# A nanobody against Coccomyxa SUMO

The target is the small ubiquitin-related modifier (SUMO) of Coccomyxa.

Target sequence: MADEEATQAPQQDVKPEIKQDVQHLTLTVVHQDGSRVPFRVKRTTLFDKLFKAYCQKKSLDQNTLVFMGSDGQRLNAHQTPAEFDMEDGDTIEVQTHAIGGRC

Starting nanobody, numbered sequentially rather than by an antibody scheme: QVQLQESGGGLVQAGGSLRLSCAASGRTSIINSMGWFRQAPGKEREFVAAIDWYEGSTNYADSVKGRFTISRDNAKNTVYLQMNSLKPEDTAVYYCAAMMISVDDDLSAYWGQGTQVTVSS

Modelled complex:
Amino acid sequence: MADEEATQAPQQDVKPEIKQDVQHLTLTVVHQDGSRVPFRVKRTTLFDKLFKAYCQKKSLDQNTLVFMGSDGQRLNAHQTPAEFDMEDGDTIEVQTHAIGGRC
Amino acid sequence: QVQLQESGGGLVQAGGSLRLSCAASGRTSIINSMGWFRQAPGKEREFVAAIDWYEGSTNYADSVKGRFTISRDNAKNTVYLQMNSLKPEDTAVYYCAAMMISVDDDLSAYWGQGTQVTVSS
């Protein structure tokens, strides 16, 4: 029972998963320092939830970060992966605001 | 997409030690943490230990703290469970798990086939 907080790991006979379901995808947030954190999200998940999960894991302030899609498009908290036709394995680049402001 | 291969199980006398290994292959870039669970006959599968893939922080079930140590070899995509001071109560099938962070509470784990550990009194 000590592990149920970390995952909703199967308490019973869960079959090995060959493929989750089609509504989920893995998006990897790549920091400008090269570090990577993969997340499993739904196509309809607001980016706000992903950004908060990332910032909690990295102990960063969301207001200091800019998240970018693969085409260099800025991703905003109220948008979703579906709005950008994101697919499993896509990356999100995260950058720190520089003093003097770009991105 | 992720395949897990456990090894290192076997028969050992109480007070002895074993080291389990779990090698991950396939799309390992999606893994956030790896860990071990165990299931004794007639019991539910229970958590044993886990290690964060990138940060290296560890977490243990109370029943194994101080006796078991989880570690990771980044170059080999392998996690280890060093089991010391083994007790008959540690007898179980030990399963390796590779876990992802799910933003929406959905289950996201891959499981190995299990390796038997038997501790004789």
């Amino acid at each position: 029972m000590a592990d149920e907080e970390a995952t909703q790991a199967p308490q019973q006979d869960v079959k090995p998963e060959i493929k989750q379901d089609v509504q989920h995808l893995t998006l990897t947030v790549v920091h400008q320092d090269g570090s990577r954190v993969p997340f499993r999200v739904k196509r309809t998940t607001l980016f706000d939830k992903l950004f908060k999960a990332y910032c909690q894991k990295k102990s960063l302030d969301q207001n200091t970060l800019v998240f970018m899609g693969s085409d260099g498009q800025r991703l905003n908290a109220h948008q979703t992966p579906a709005e950008f036709d994101m697919e499993d394995g896509d990356t999100i680049e995260v950058q720190t605001h520089a003093i003097g402001g770009r991105c | 997409q992720v395949q897990l291969q456990e090894s290192g199980g076997g028969l050992v006398q109480a007070g002895g030690s074993l080291r389990l290994s779990c090698a991950a292959s396939g799309r390992t870039s999606i893994i956030n943490s790896m860990g071990w669970f165990r299931q004794a006959p007639g019991k539910e599968r229970e958590f044993v230990a886990a290690i964060d893939w990138y940060e290296g922080s560890t977490n243990y079930a109370d029943s194994v703290k101080g006796r078991f140590t989880i570690s990771r070899d980044n170059a080999k995509n392998t996690v280890y469970l060093q089991m010391n001071s083994l007790k008959p109560e540690d007898t179980a099938v030990y399963y390796c798990a590779a876990m992802m962070i799910s933003v929406d509470d959905d289950l996201s784990a891959y499981w190995g086939q299990g390796t038997q550990v038997t501790v004789s009194s």

All structures and binding changes here come from computation, and none is measured in the lab.

## The CDR loops along the target's strands

What does the swap I30L do in the nanobody's CDR1?

Prediction: It is computed to be unfavorable. I30 rests against target T26, and the leucine candidate has no reliable pose. The two side chains are equally large and hydrophobic, so the position of the branch may matter. The starting design remains the reference, the best design so far.

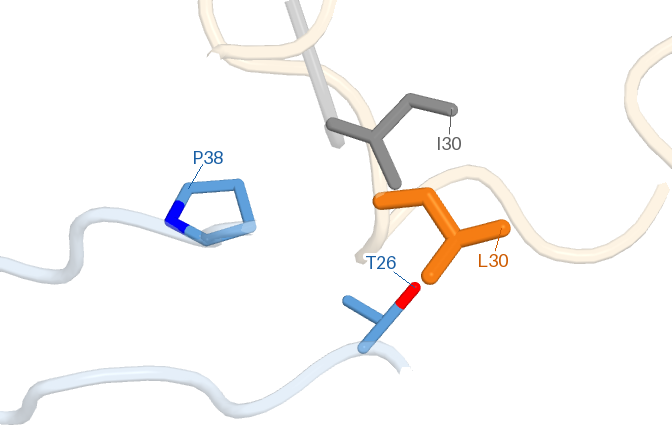
I30L near target T26 and P38, with the old side chain gray, the new one orange and target residues blue. These views use one predicted model apiece and draw its polar contacts as dashes; the text goes by what most predictions agree on, which may be fewer bonds.

How does D106L in CDR3 compare with the reference?

Prediction: The swap is computed to be neutral and is not kept. D106 lies against target H24 and hydrogen-bonds to it, whereas leucine finds no lasting partner. The pose moves and binder Y54 settles against target R36, so the H24 contact seems dispensable or compensated.

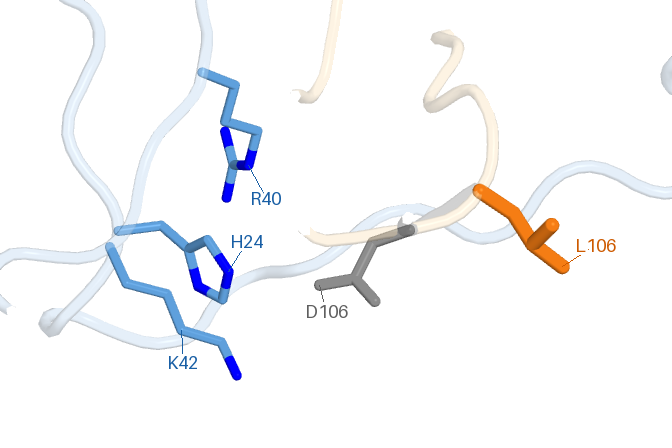
D106L near target H24, R40 and K42.

What follows from Y54D in CDR2?

Prediction: This swap is computed to be strongly favorable, and the candidate becomes the reference. Tyrosine only grazes target R36 and P38. Aspartate sits against target S35, hydrogen-bonds to it and to the R36 backbone, and forms a salt bridge with helix residue K58. A short acidic side chain apparently suits this polar, positively charged site.

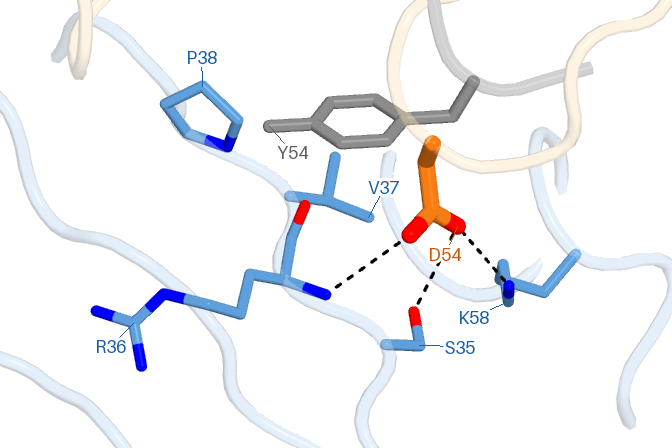
Y54D beside target S35, R36, V37, P38 and K58.

How does D54E/I101L/D105Y, spanning CDR2 and CDR3, fare?

Prediction: The combination is computed to be strongly unfavorable and is dropped. In a shifted pose, E54 keeps the hydrogen bond to the target's R36 backbone but loses S35 and K58. L101 preserves isoleucine's contacts with target F39, R40 and K57, while Y105 exchanges a hydrogen bond to target H24 for a faint touch on K49. Glutamate may be too long, though the swaps cannot be judged separately.

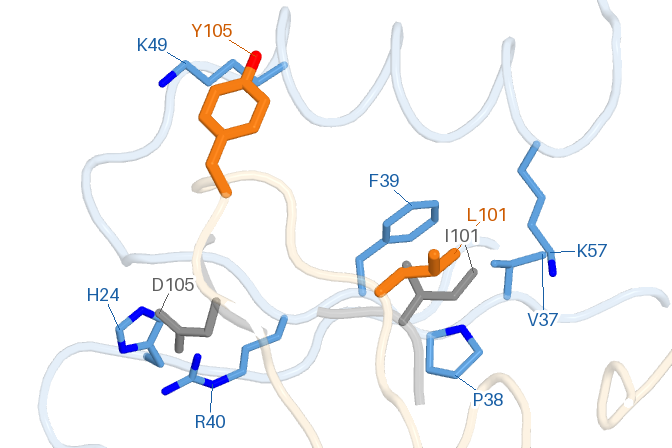
I101L and D105Y among target H24, V37, P38, F39, R40, K49 and K57.

## CDR3 and the strand carrying target R40

What is the effect of M100Q/S108I in CDR3?

Prediction: The pair is computed to be favorable and joins Y54D in the reference. M100 and S108 hardly reach target R40, but Q100 and I108 both pack against it, plausibly using arginine's long aliphatic stem. Binder N32 also gains packing on target P38 and a hydrogen bond to its backbone. Neither swap can take the credit alone.

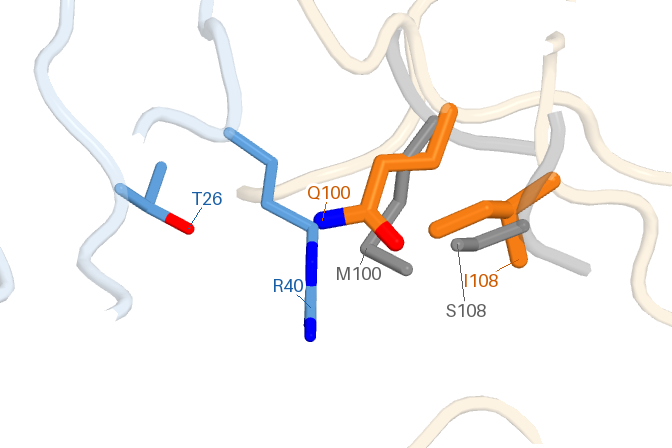
M100Q and S108I with target T26 and R40.

What happens with S102P in CDR3?

Prediction: Proline is computed to be strongly unfavorable, so serine stays. S102 lies against target R40, and the candidate has no dependable pose. Binder I101 and V103, on either side, both form backbone hydrogen bonds with R40. Proline's ring probably distorts this strand-like pairing.

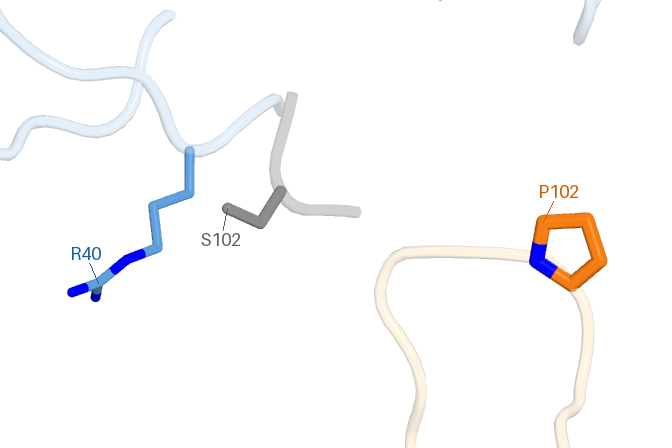
S102P near target R40, with the candidate overlaid on the reference pose.

And S102D at the same position?

Prediction: Here the change is computed to be neutral, and the reference stands. Aspartate keeps the packing on target R40 and adds a salt bridge. However, binder D104 loses its hydrogen bond to the target's K42 backbone and its packing on K42 and T45, which may cancel the gain.

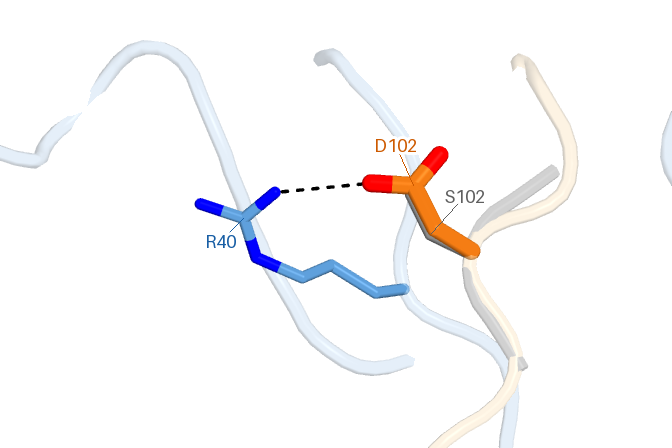
S102D beside target R40.

How does the neighboring swap V103Y fare?

Prediction: It is computed to be strongly unfavorable and is discarded. V103 nestles among target F39, V41, K49 and L50, between strand and helix. Tyrosine contacts only F39 and A53 and loses the backbone bond to R40. The pose shifts, parting binder D104 from target T45 and K49 and loosening binder N32 on target P38. The ring is probably too bulky for this pocket.

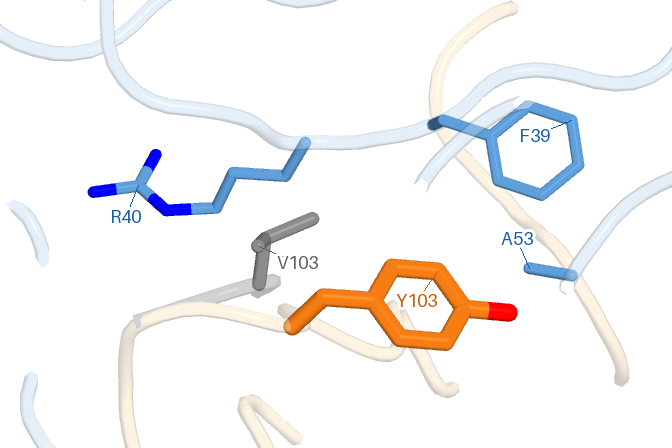
V103Y with target F39, R40 and A53, with the old binder overlaid on the new pose.

What does I31L/S102D do across CDR1 and CDR3?

Prediction: The result is computed to be neutral, and neither swap is adopted. Either side chain at binder position 31 merely brushes target P38. D102 again forms a salt bridge with target R40 while binder D104 loses contacts with target K42 and T45, so leucine seems to add little.

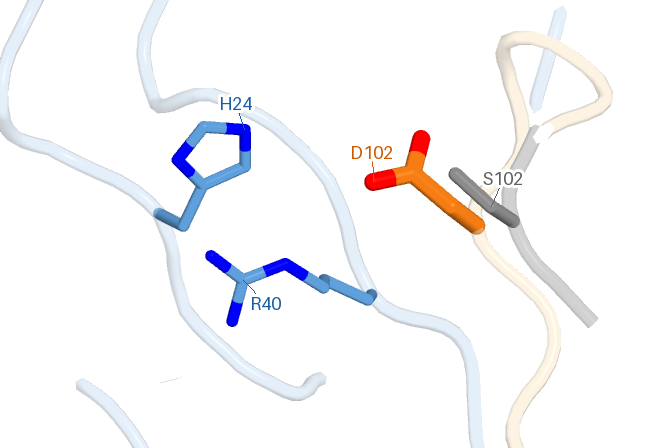
S102D near target H24 and R40.

How does D54Y/Q100M/S102T, in CDR2 and CDR3, compare?

Prediction: These swaps are computed to be strongly unfavorable and are rejected. The reference has D54 against target S35, R36, V37 and K58, with Q100 and S102 on target R40. The candidate has no trustworthy pose. Undoing Y54D is a likely cause, given its effect alone, but the other swaps may contribute.

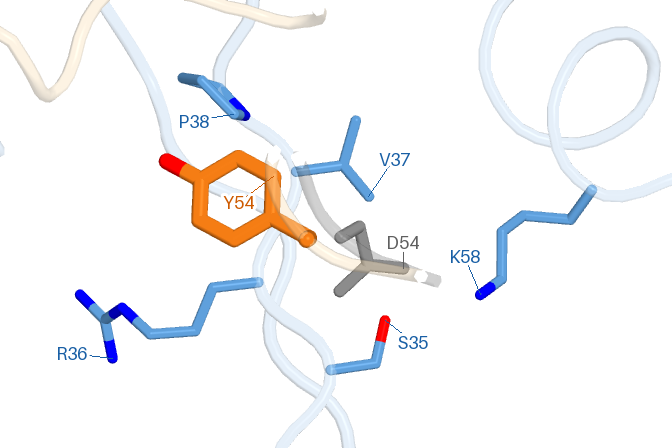
D54Y near target S35, R36, V37, P38 and K58, with the candidate overlaid on the reference pose.

## The loops around target P38 and the helix

What comes of S29D/E55D in CDR1 and CDR2?

Prediction: The pair is computed to be neutral and is not retained. Binder position 29 only skims target P38, before and after. The shorter D55 loses the salt bridge that E55 makes with target K58. That bridge may be expendable because binder D54 also pairs with K58 in the reference.

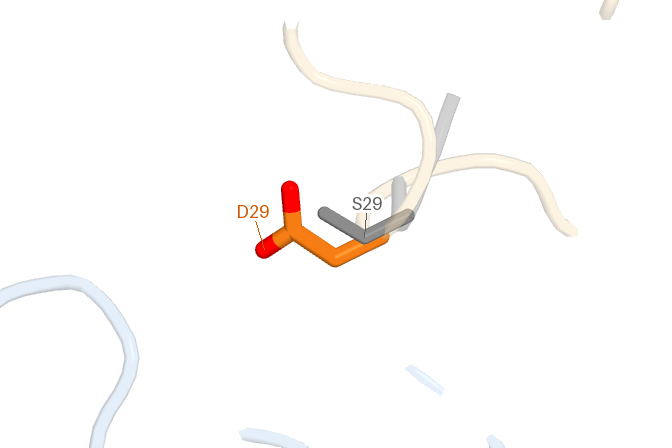
S29D, with no target residue close enough to be drawn.

What does L107P do in CDR3?

Prediction: This proline is computed to be neutral, leaving the reference unchanged. L107 has no persistent target contact, and P107 only brushes A6 near the target's N-terminus. Unlike position 102, this spot lies outside the paired stretch of backbone, which may explain its tolerance.

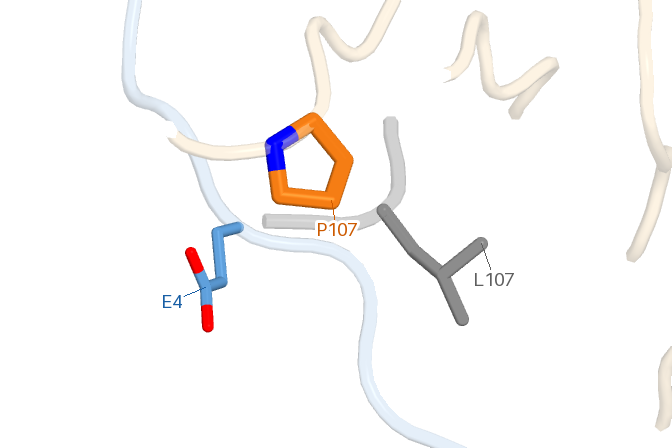
L107P near target E4.

What about N32Y/S102D/L107P in CDR1 and CDR3?

Prediction: Together they are computed to be favorable, and all three enter the reference. N32 packs on target P38 and hydrogen-bonds to its backbone, whereas Y32 spreads over target V37, F39 and K57. D102 adds its salt bridge to target R40, P107 has no stable contact, and binder D104 loses its bond to the target's K42 backbone. Because S102D and L107P are each neutral alone, the aromatic packing is the likeliest source of the gain, although N32Y is never tested alone.

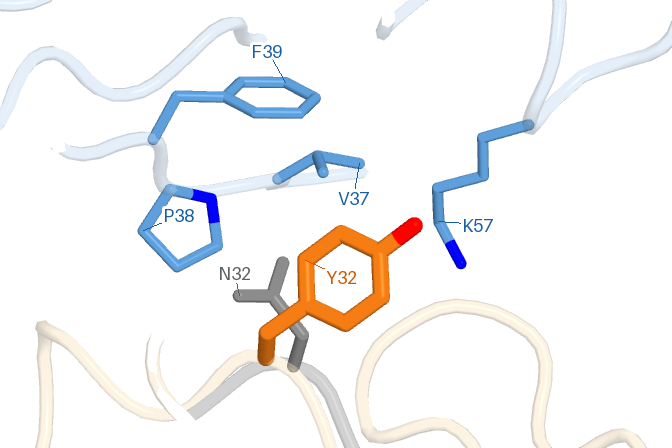
N32Y beside target V37, P38, F39 and K57.

How does D54H/D105G, in CDR2 and CDR3, fare?

Prediction: The candidate is computed to be unfavorable and is set aside. H54 packs on target R36 but lacks aspartate's hydrogen bonds and K58 salt bridge. Binder position 105 has no lasting contact either way. As the pose moves, binder I101 gains packing on target K57, but binder Y32 leaves target F39 and binder D52 loses its bridge to K57. Losing the acid at position 54 probably matters, though glycine's flexibility could too.

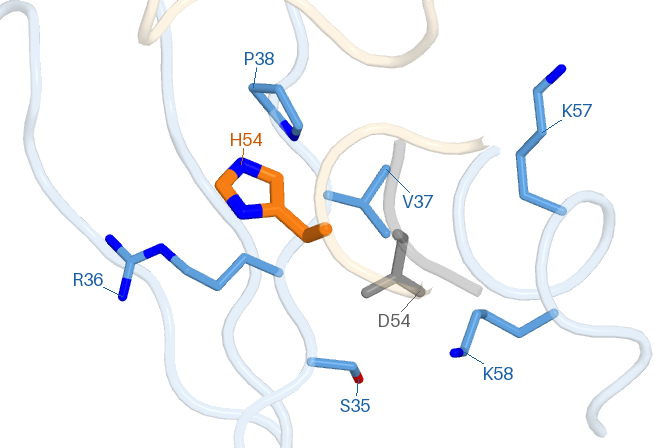
D54H among target S35, R36, V37, P38, K57 and K58.

## The strand–helix pocket and its surroundings

What is the effect of R27K/E55D/V103K, one swap in each CDR?

Prediction: The set is computed to be strongly unfavorable and goes no further. In the reference, R27 and E55 form salt bridges with target D88 and K58, and V103 fills the hydrophobic pocket. No convincing pose emerges for the candidate. Burying a lysine near target K49 is a plausible cause, but V103K is not isolated.

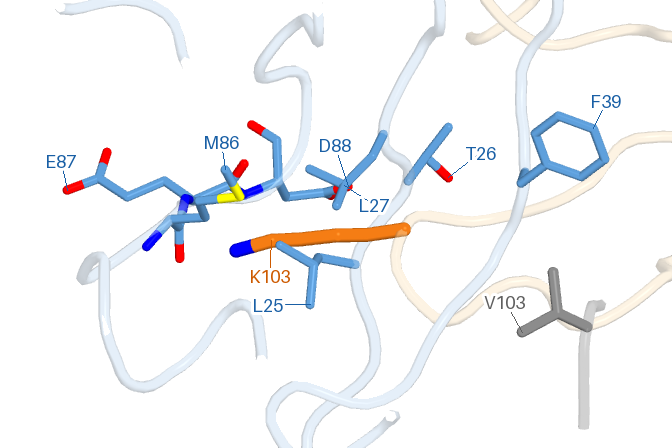
V103K with target L25, T26, L27, F39, M86, E87 and D88, with the candidate overlaid on the reference pose.

And V103L on its own?

Prediction: Leucine is computed to be neutral, so valine stays. L103 keeps all of valine's contacts, reaches target A53 and adds a backbone hydrogen bond to target K49. Binder Q100 and D104 gain hydrogen bonds to target T26 and the K42 backbone. The pocket seems to accept a slightly larger aliphatic group, though the contacts do not explain why nothing improves.

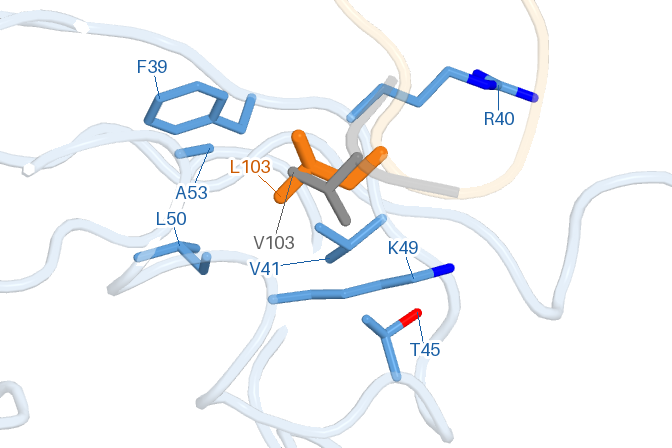
V103L among target F39, R40, V41, T45, K49, L50 and A53.

What does S29R/I101E do in CDR1 and CDR3?

Prediction: This pair is also computed to be neutral and is not carried forward. S29 scarcely meets target P38, and R29 brings a positive charge near target R36. E101, like isoleucine, packs on target F39 and keeps the backbone bond to R40, suggesting that the backbone matters more here than the side chain.

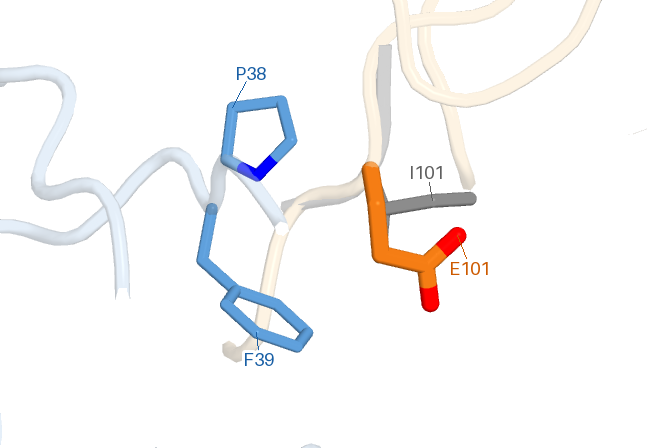
I101E beside target P38 and F39.

How does D104K in CDR3 compare?

Prediction: Reversing this charge is computed to be strongly unfavorable, and aspartate remains. D104 packs against target T45, hydrogen-bonds to it and forms a salt bridge with K49. With lysine, the pose is uncertain, probably because repulsion from target K49 and nearby K42 replaces attraction.

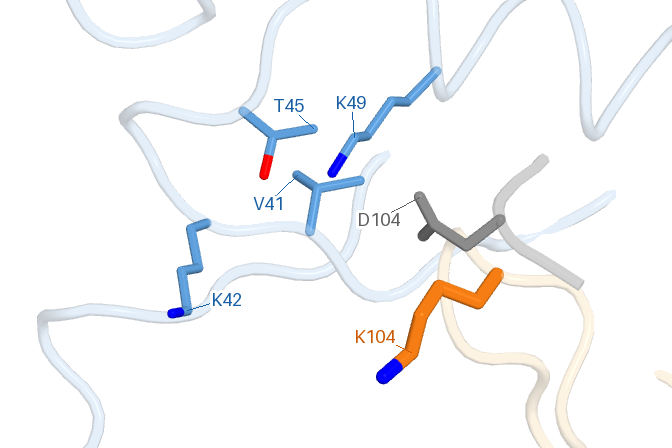
D104K near target V41, K42, T45 and K49.

What follows from I31T/Q100L in CDR1 and CDR3?

Prediction: The two swaps are computed to be strongly unfavorable and are not kept. Binder position 31 still only grazes target P38, while L100 largely loses glutamine's packing on target R40. Binder Y32 slips from target V37 and F39 toward P38, and binder D54 loses its packing on V37. Either swap might disturb the neighboring tyrosine.

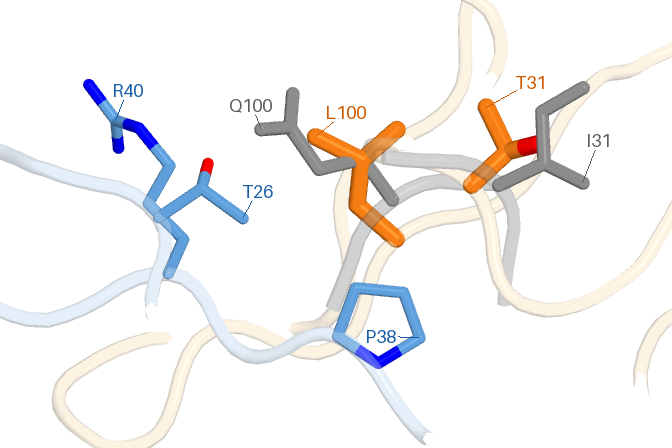
I31T and Q100L near target T26, P38 and R40.

## What the target wants

The best design carries N32Y/Y54D/M100Q/S102D/L107P/S108I. It is computed to be much more favorable than the start, with a confidently predicted interface.

Final sequence: QVQLQESGGGLVQAGGSLRLSCAASGRTSIIYSMGWFRQAPGKEREFVAAIDWDEGSTNYADSVKGRFTISRDNAKNTVYLQMNSLKPEDTAVYYCAAMQIDVDDDPIAYWGQGTQVTVSS

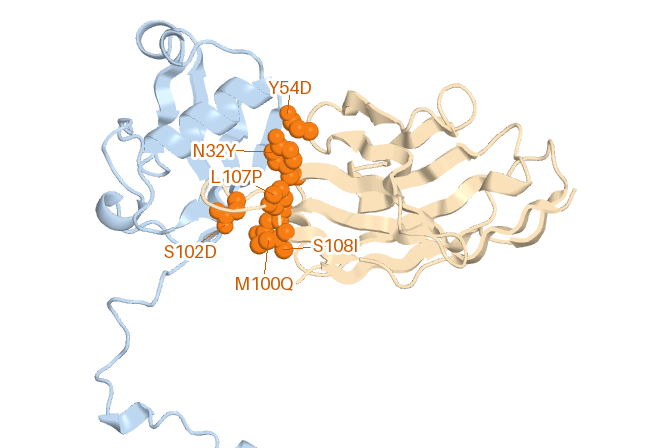
The final complex, with the target pale blue, the binder pale orange and side chains that differ from the start as orange spheres.

The predictions favor a CDR3 whose positions 101 and 103 pair with the backbone of target R40, with valine or leucine at 103 filling the pocket of target F39, V41, K49 and L50. They favor aspartates facing this basic surface: binder D54 at target S35, R36 and K58, and binder D104 at target T45 and K49.

The favored design also covers target V37, F39 and K57 with binder Y32, surrounds target R40 with binder Q100, D102 and I108, and keeps binder I30 on target T26. Binder R27, D52 and E55 add salt bridges to target D88, K57 and K58, though their individual worth is untested. Binder positions 29, 106 and 107 appear tolerant.

In the binder, the predictions argue against leucine at 30, proline at 102, tyrosine at 103, lysine at 104 and giving up aspartate at 54. Lysine at 103 and leucine at 100 are suspect too, although each appears only alongside other swaps.